Interface substitutions in a nanobody designed against a CdiI domain protein

The target was a CdiI immunity protein domain-containing protein from Gammaproteobacteria.

Target sequence: MSGFESFVVDAQQCAALFRLGRDVEAGLAMIELIDEMHPRLDSTPRESQQQWAFLLGEMFACQEAQNWLALADYLEYELVEILTDNLSL

Starting nanobody (VHH), numbered sequentially along the chain: EVQLVESGGGLVQPGRSLTLSCAASGSTISGKLMGWYRQAPGKQRELVAAIYYERTYYADSVKGRFTISRDNAKNSIYLQMNSLRPEDTALYYCARFSWESGRLVYWGQGTQVTVSS

The predicted pose of the binder on its target:
Amino acid sequence: MSGFESFVVDAQQCAALFRLGRDVEAGLAMIELIDEMHPRLDSTPRESQQQWAFLLGEMFACQEAQNWLALADYLEYELVEILTDNLSL
Amino acid sequence: EVQLVESGGGLVQPGRSLTLSCAASGSTISGKLMGWYRQAPGKQRELVAAIYYERTYYADSVKGRFTISRDNAKNSIYLQMNSLRPEDTALYYCARFSWESGRLVYWGQGTQVTVSS
């Protein structure tokens, strides 16, 4: 499964792992997801790329602080919003 | 700039042990997800072990034989590899996962481990 729908499913699954406290597994899944998404955003306007970079900064700050619920929310809502705005077609 | 330098690789006989080290500079590893990956010729890079604070994760192929650890004071992680097998032969990479300076993952250059009779 690739493309928009696959990323949304992966983001939801990753958020679920964080909510379950499976933090190393969730972190690895998050990295894989971001790594697959990142090149897909290279052709978007600079403002969209800056928004993406800001979101990543917030997500990794949550991870460092072990704020798993906020991190799961970012994955489920803000990241999915970025996907919808840029990759849903 | 974040830099990761691996060391400790070499040629060893099956059943022997090696310890790999990864020294980070330019930023702290404290609070960061860290990992060891490996890539054998003709294969994709694969996760070997990961650590976040004191919590660890291991690939099934190395579970029970390899141990990842971290020393935040030395800004380093380690991989103790016991009971080495020929299939463990690979270039071993250290990875640091964080969002800094427009980069998601910082990789080291790798250290070669060869397990051969």

All structures and binding effects described here were predicted by computation, and none was measured.

The first candidate changed Y to Q at position 53 in CDR2, and predicted affinity decreased relative to the starting design, which served as the initial template. Y53 had hydrogen-bonded to the backbone of target E64 and rested against target Q66. The candidate could not be placed reliably on the target, so whether glutamine kept either interaction was unknown.

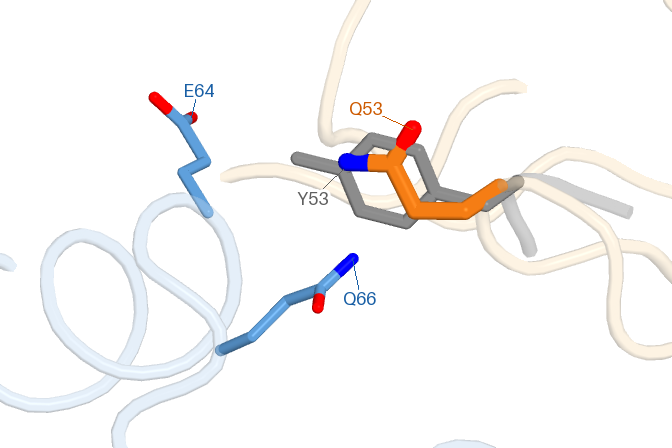
Y to Q at position 53 near target E64 and Q66, with the old side chain in gray, the new one in orange and target residues in blue. Dashes in these pictures mark polar contacts in a single prediction; the description keeps to bonds found in a majority of the models.

Substituting W to M at position 99 in CDR3 caused a large decrease in predicted affinity. The tryptophan had lain across target H38, A53, L56, G57 and F60 and hydrogen-bonded to the backbone of target A53. No dependable model emerged for methionine, which is hydrophobic but has neither the broad ring nor its hydrogen-bond donor.

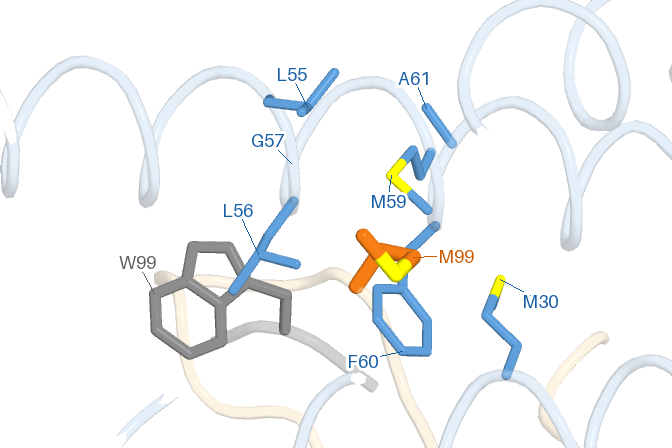
W to M at position 99, overlaid on the template's pose, near target L56, G57 and F60.

Two CDR1 substitutions, G to K at position 31 and K to M at position 32, together decreased predicted affinity sharply. G31 had only grazed target E64, whereas K32 had formed a salt bridge with it. Methionine cannot pair with a carboxylate, and a lysine one position earlier apparently did not compensate, although the binding geometry was uncertain and the two effects could not be separated.

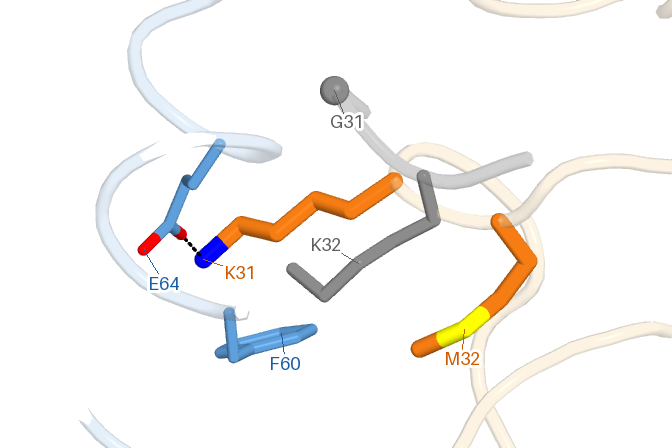
G to K at position 31 and K to M at position 32, with target F60 and E64.

The next candidate combined G to Y at position 31 with L to M at position 104 in CDR3, and its predicted affinity decreased. G31 had made little contact, while L104 had nestled among target I31, I34, D35 and F60. Added bulk in CDR1 or a poorer fit in this largely hydrophobic patch could have been responsible, but the modelled complex was too uncertain to say.

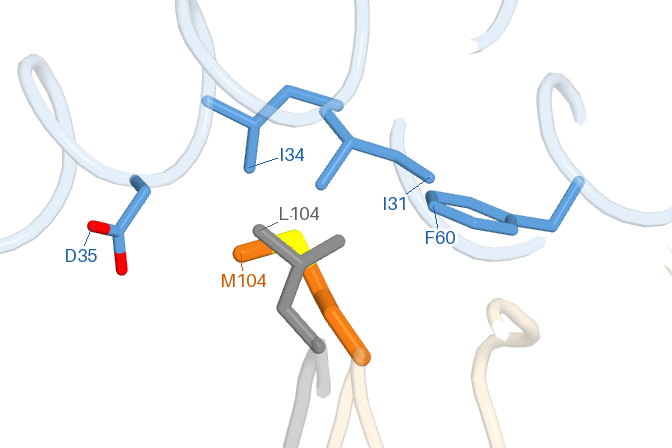
L to M at position 104, with target I31, I34, D35 and F60.

Made alone, K to S at position 32 brought a large decrease in predicted affinity. Serine is short and uncharged and cannot reproduce the lysine's salt bridge to target E64. Although no reliable structure was obtained, the result suggested that this charge pair was an important part of the interface.

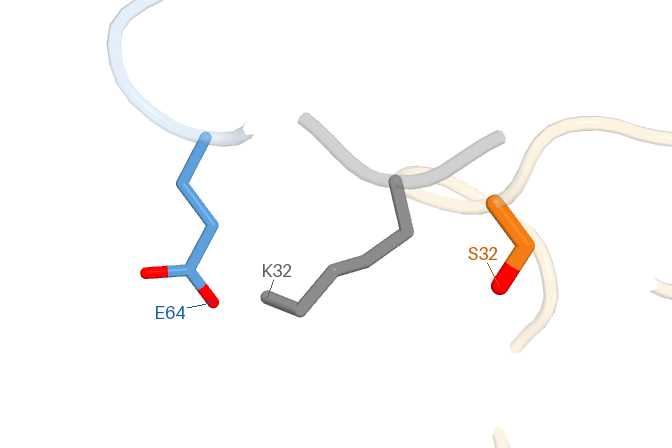
K to S at position 32, beside target E64.

With S to V at position 98 in CDR3, predicted affinity decreased. The serine had made only glancing contact with target F60, and the position of the bulkier, nonpolar valine could not be established. The contacts did not explain this result.

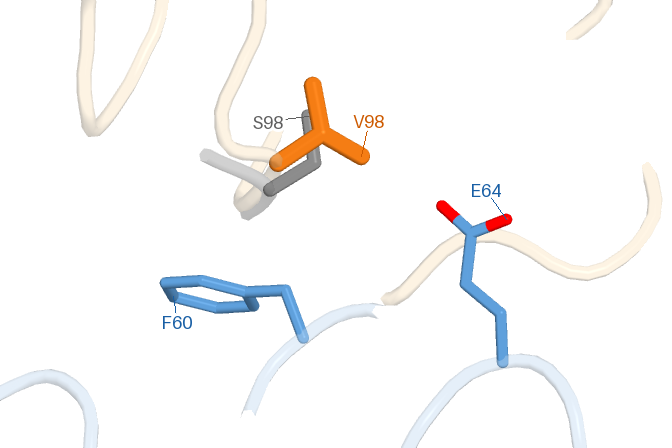
S to V at position 98, with target F60 and E64.

Pairing Y to L at position 52 in CDR2 with W to I at position 99 left predicted affinity essentially unchanged, and the template was retained. Y52 had contacted target D23, Q63, Q66 and W68 and hydrogen-bonded to the Q63 backbone, whereas leucine kept only D23 and W68. I99 still reached target L56 and F60, and binder Y53 gained contact with target W68. Smaller aliphatic residues thus appeared adequate in this combination, though one substitution may have offset the other.

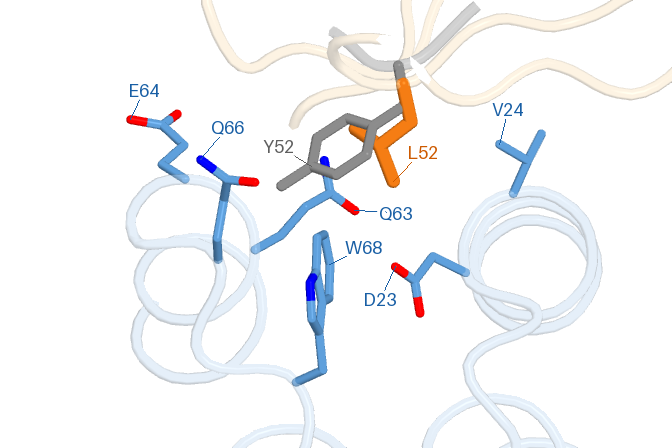
Y to L at position 52, with target D23, Q63, Q66 and W68.

Changing R to N at position 55 in CDR2 increased predicted affinity, and this candidate became the template. The arginine's salt bridge to target D23 gave way to a hydrogen bond from asparagine, which also stayed packed against that residue. A short polar side chain may have engaged the aspartate at a lower cost in flexibility than the long arginine.

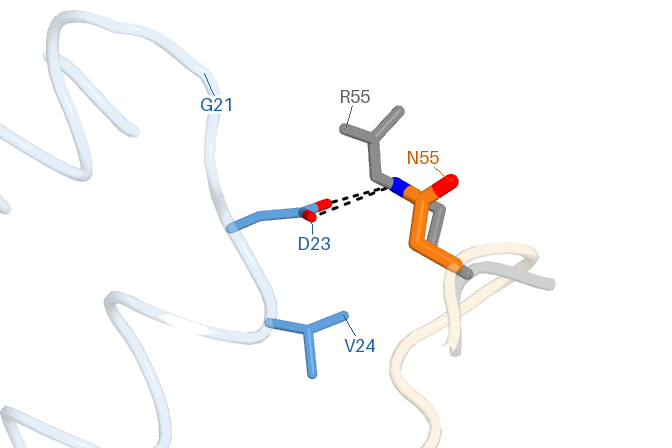
R to N at position 55, with target G21, D23 and V24.

On the new template, F to W at position 97 in CDR3 greatly decreased predicted affinity. The phenylalanine had leaned on I31, in a target helix. The candidate gave no trustworthy complex, but one plausible reading was that the larger indole did not fit against this helix.

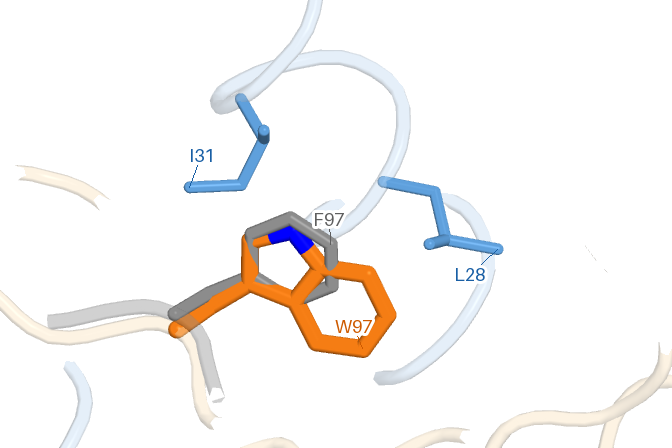
F to W at position 97, with target L28 and I31.

A substitution of V to D at position 105 in CDR3 produced a steep decrease in predicted affinity. The valine had scarcely reached target I31, so lost contact was an unlikely explanation, and the aspartate could not be located with confidence. A charge near the hydrophobic surface, or a change in the shape of the loop, may have been unfavorable.

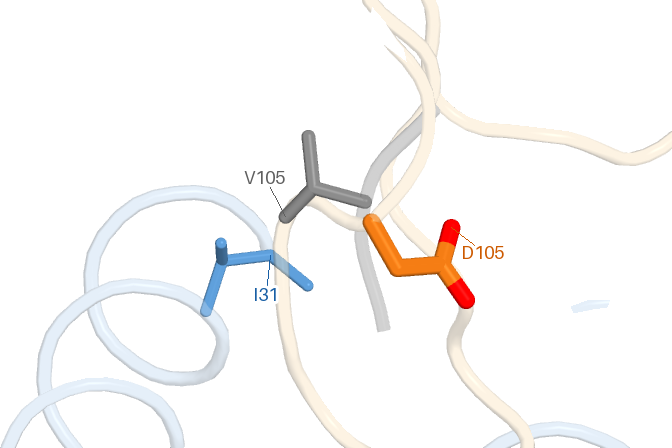
V to D at position 105, overlaid on the template's pose, beside target I31.

For Y to P at position 52, predicted affinity decreased markedly. In this template the tyrosine had contacted target D23 and Q63 and hydrogen-bonded to the Q63 backbone. Proline has no hydrogen-bond donor and constrains the main chain, so it may have both removed that bond and distorted CDR2. No reliable model was available to confirm this.

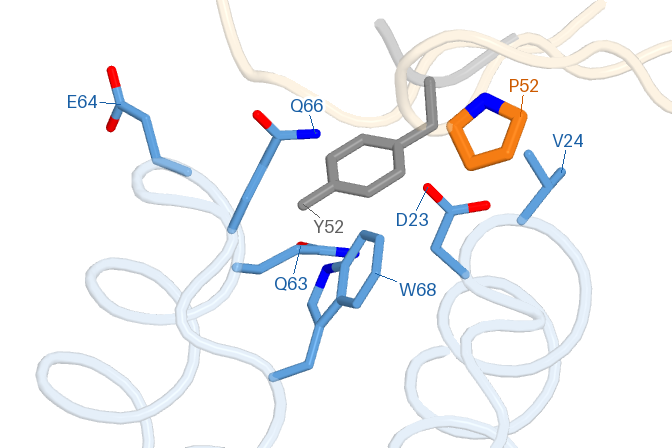
Y to P at position 52, overlaid on the template's pose, near target D23, Q63 and W68.

At the same site, Y to Q at position 52 increased predicted affinity and was carried forward alongside N55. Glutamine preserved the hydrogen bond to the backbone of target Q63 without the ring's packing. Elsewhere, binder K32 gained packing against target E64, while binder N55 and W99 lost theirs against target D23 and A53, respectively. The ring therefore seemed dispensable, and an amide may have suited the largely polar surroundings better.

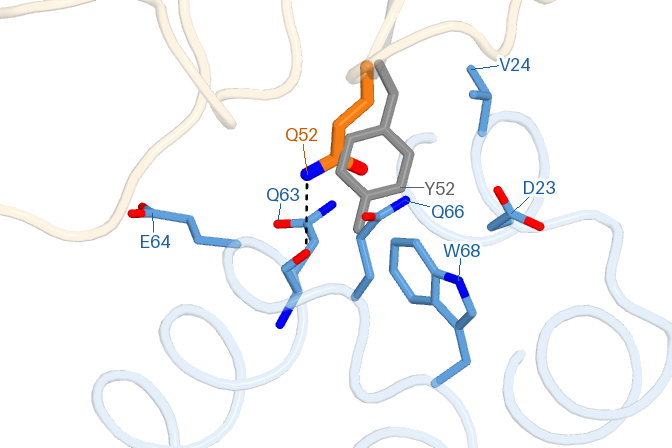
Y to Q at position 52, with target D23, Q63, Q66 and W68.

A candidate carrying Y to T at position 53 and F to L at position 97 showed increased predicted affinity and replaced the template. Threonine remained against target Q66 and hydrogen-bonded to it, in place of the tyrosine's bond to the backbone of target E64. Leucine maintained the contact with target I31.

Neighboring interactions also shifted. Binder Q52 gave up its bond to the backbone of target Q63 and settled against target W68, binder N55 regained its packing with target D23, and binder S98 formed a hydrogen bond to target Q63. The smaller side chains may have let the loops seat more favorably, but neither substitution could be credited alone.

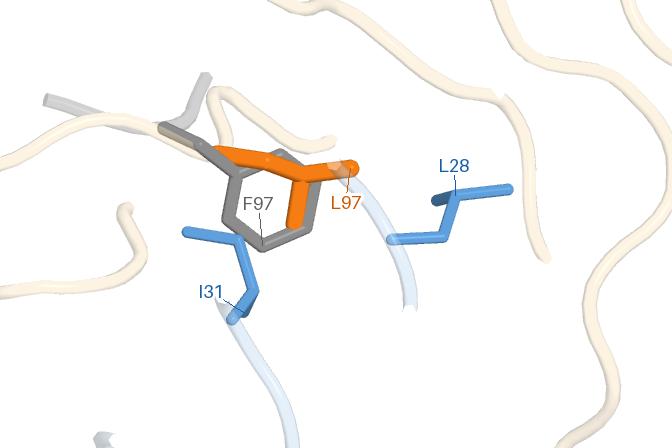
F to L at position 97, with target L28 and I31.

Introducing K to R at position 32 together with L to K at position 97 led to a large decrease in predicted affinity. Arginine kept the salt bridge to target E64 but not the lysine's packing, and K97 still touched target I31. However, binder L47 in the framework and Y57 in CDR2 both lost contact with target L28. A charge beside the hydrophobic helix face may have displaced the binder, although the arginine could also have contributed.

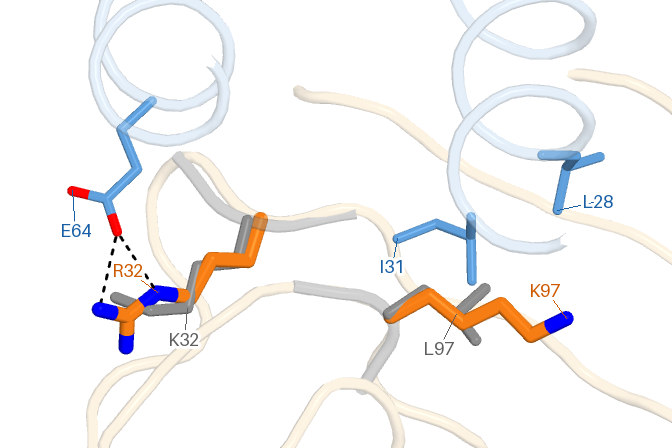
K to R at position 32 and L to K at position 97, with target L28, I31 and E64.

When the substitution was L to T at position 33 in CDR1, predicted affinity decreased substantially. The leucine had covered target G27 and L28, where the absence of a side chain on glycine leaves room for a partner to approach the helix. The shorter, more polar threonine probably filled this space poorly, though its placement remained unresolved.

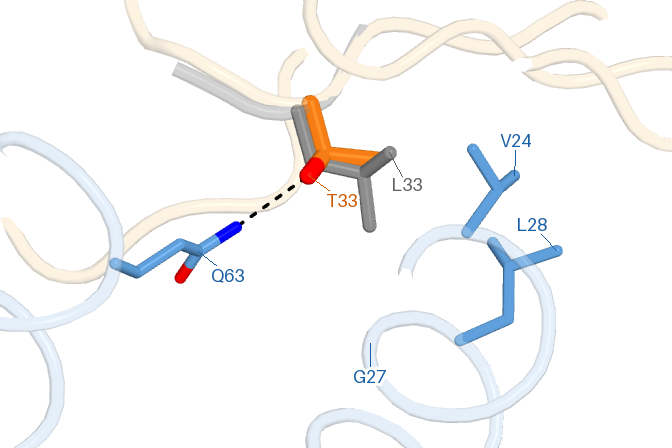
L to T at position 33, with target V24, G27, L28 and Q63.

The candidate with Y to W at position 57 had decreased predicted affinity. Tyrosine had spanned target V24, E25 and L28, while tryptophan retained V24 and L28 but lost E25. The larger ring reached no new residue, which suggested that tyrosine better matched this stretch of helix.

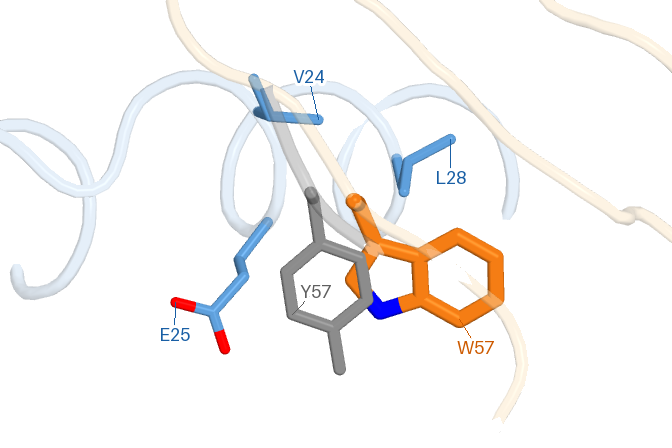
Y to W at position 57, with target V24, E25 and L28.

Changing Q to V at position 52 decreased predicted affinity by a wide margin. Valine kept the glutamine's contact with target W68 and added target D23 and V24, but the hydrogen bonds from binder T53 to target Q66 and from binder S98 to target Q63 disappeared. The extra local packing apparently did not make up for the polar interactions lost elsewhere.

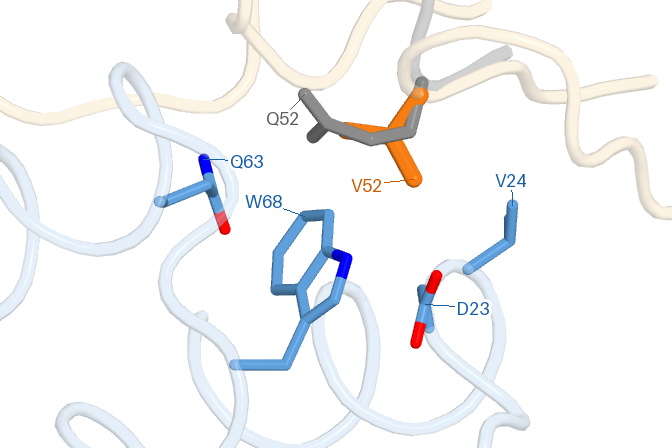
Q to V at position 52, with target D23, V24, Q63 and W68.

L to M at position 104, this time without an accompanying substitution, decreased predicted affinity. Methionine held on to target I31, I34 and F60 but no longer met target D35. The branched leucine seemed the better shape for this patch, consistent with the earlier paired candidate that contained M104.

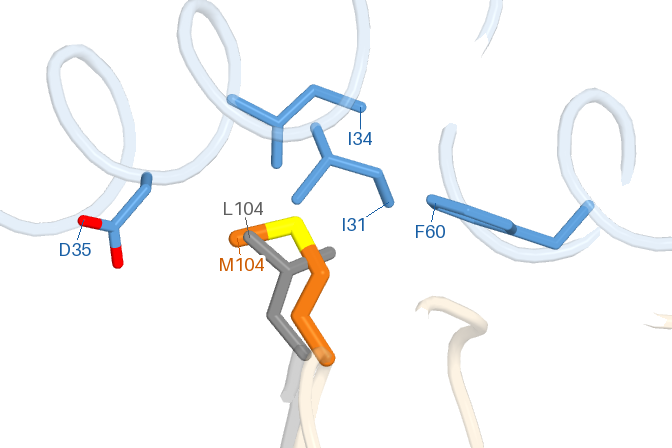
L to M at position 104, among target I31, I34, D35 and F60.

Substituting Q to I at position 52 resulted in a decrease in predicted affinity. Isoleucine contacted target V24 and Q63 as well as W68, but the hydrogen bond between binder S98 and target Q63 was lost. The bond from binder T53 to target Q66 survived, which may explain why the decrease was smaller than with valine.

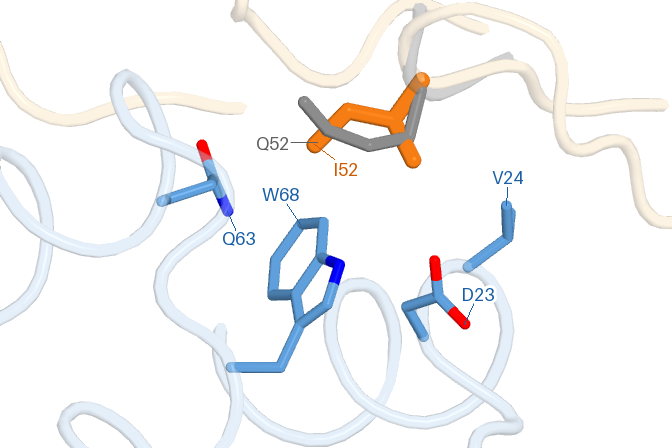
Q to I at position 52, with target D23, V24, Q63 and W68.

The best design overall carried Y to Q at position 52, Y to T at position 53, R to N at position 55 and F to L at position 97. It showed a large increase in predicted affinity over the starting nanobody, and its interface was modelled with confidence.

Final sequence: EVQLVESGGGLVQPGRSLTLSCAASGSTISGKLMGWYRQAPGKQRELVAAIQTENTYYADSVKGRFTISRDNAKNSIYLQMNSLRPEDTALYYCARLSWESGRLVYWGQGTQVTVSS

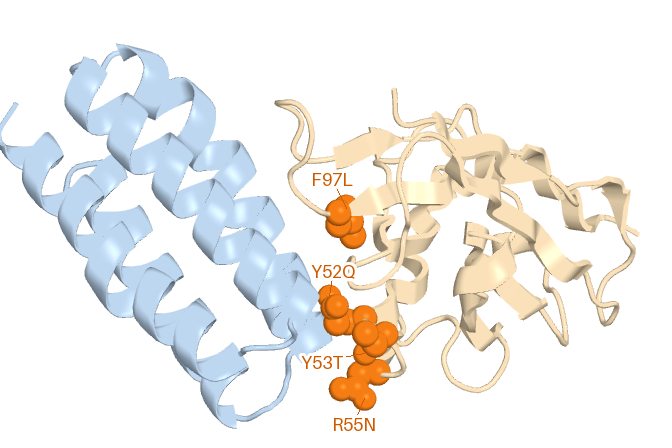
The whole final complex, with the target in pale blue, the binder in pale orange and the side chains that differ from the start as orange spheres.

Taken together, the predictions favored a binder that covered the target's helices with closely fitting hydrophobic side chains. Binder L33, L47, A50 and Y57 gathered around target L28, binder L97 and L104 met target I31, and binder W99 lay over target H38, L56 and F60. Along the polar part of the site, they favored lysine at position 32 for a salt bridge to target E64, and neutral polar residues nearby: binder Q52 against target W68, with binder T53, N55 and S98 hydrogen-bonding to target Q66, D23 and Q63, respectively. Support for T53 and L97 came only from their combination.

The predictions disfavored removing the charge at position 32, placing tryptophan at 57 or 97, using methionine at 99 or 104, and introducing threonine at 33, glutamine at 53, valine at 98 or aspartate at 105. Lysine at 97 was also suspect, although it was only tested in a pair. At position 52 they argued against proline and against the β-branched valine and isoleucine, whose added packing came with the loss of hydrogen bonds elsewhere in the interface.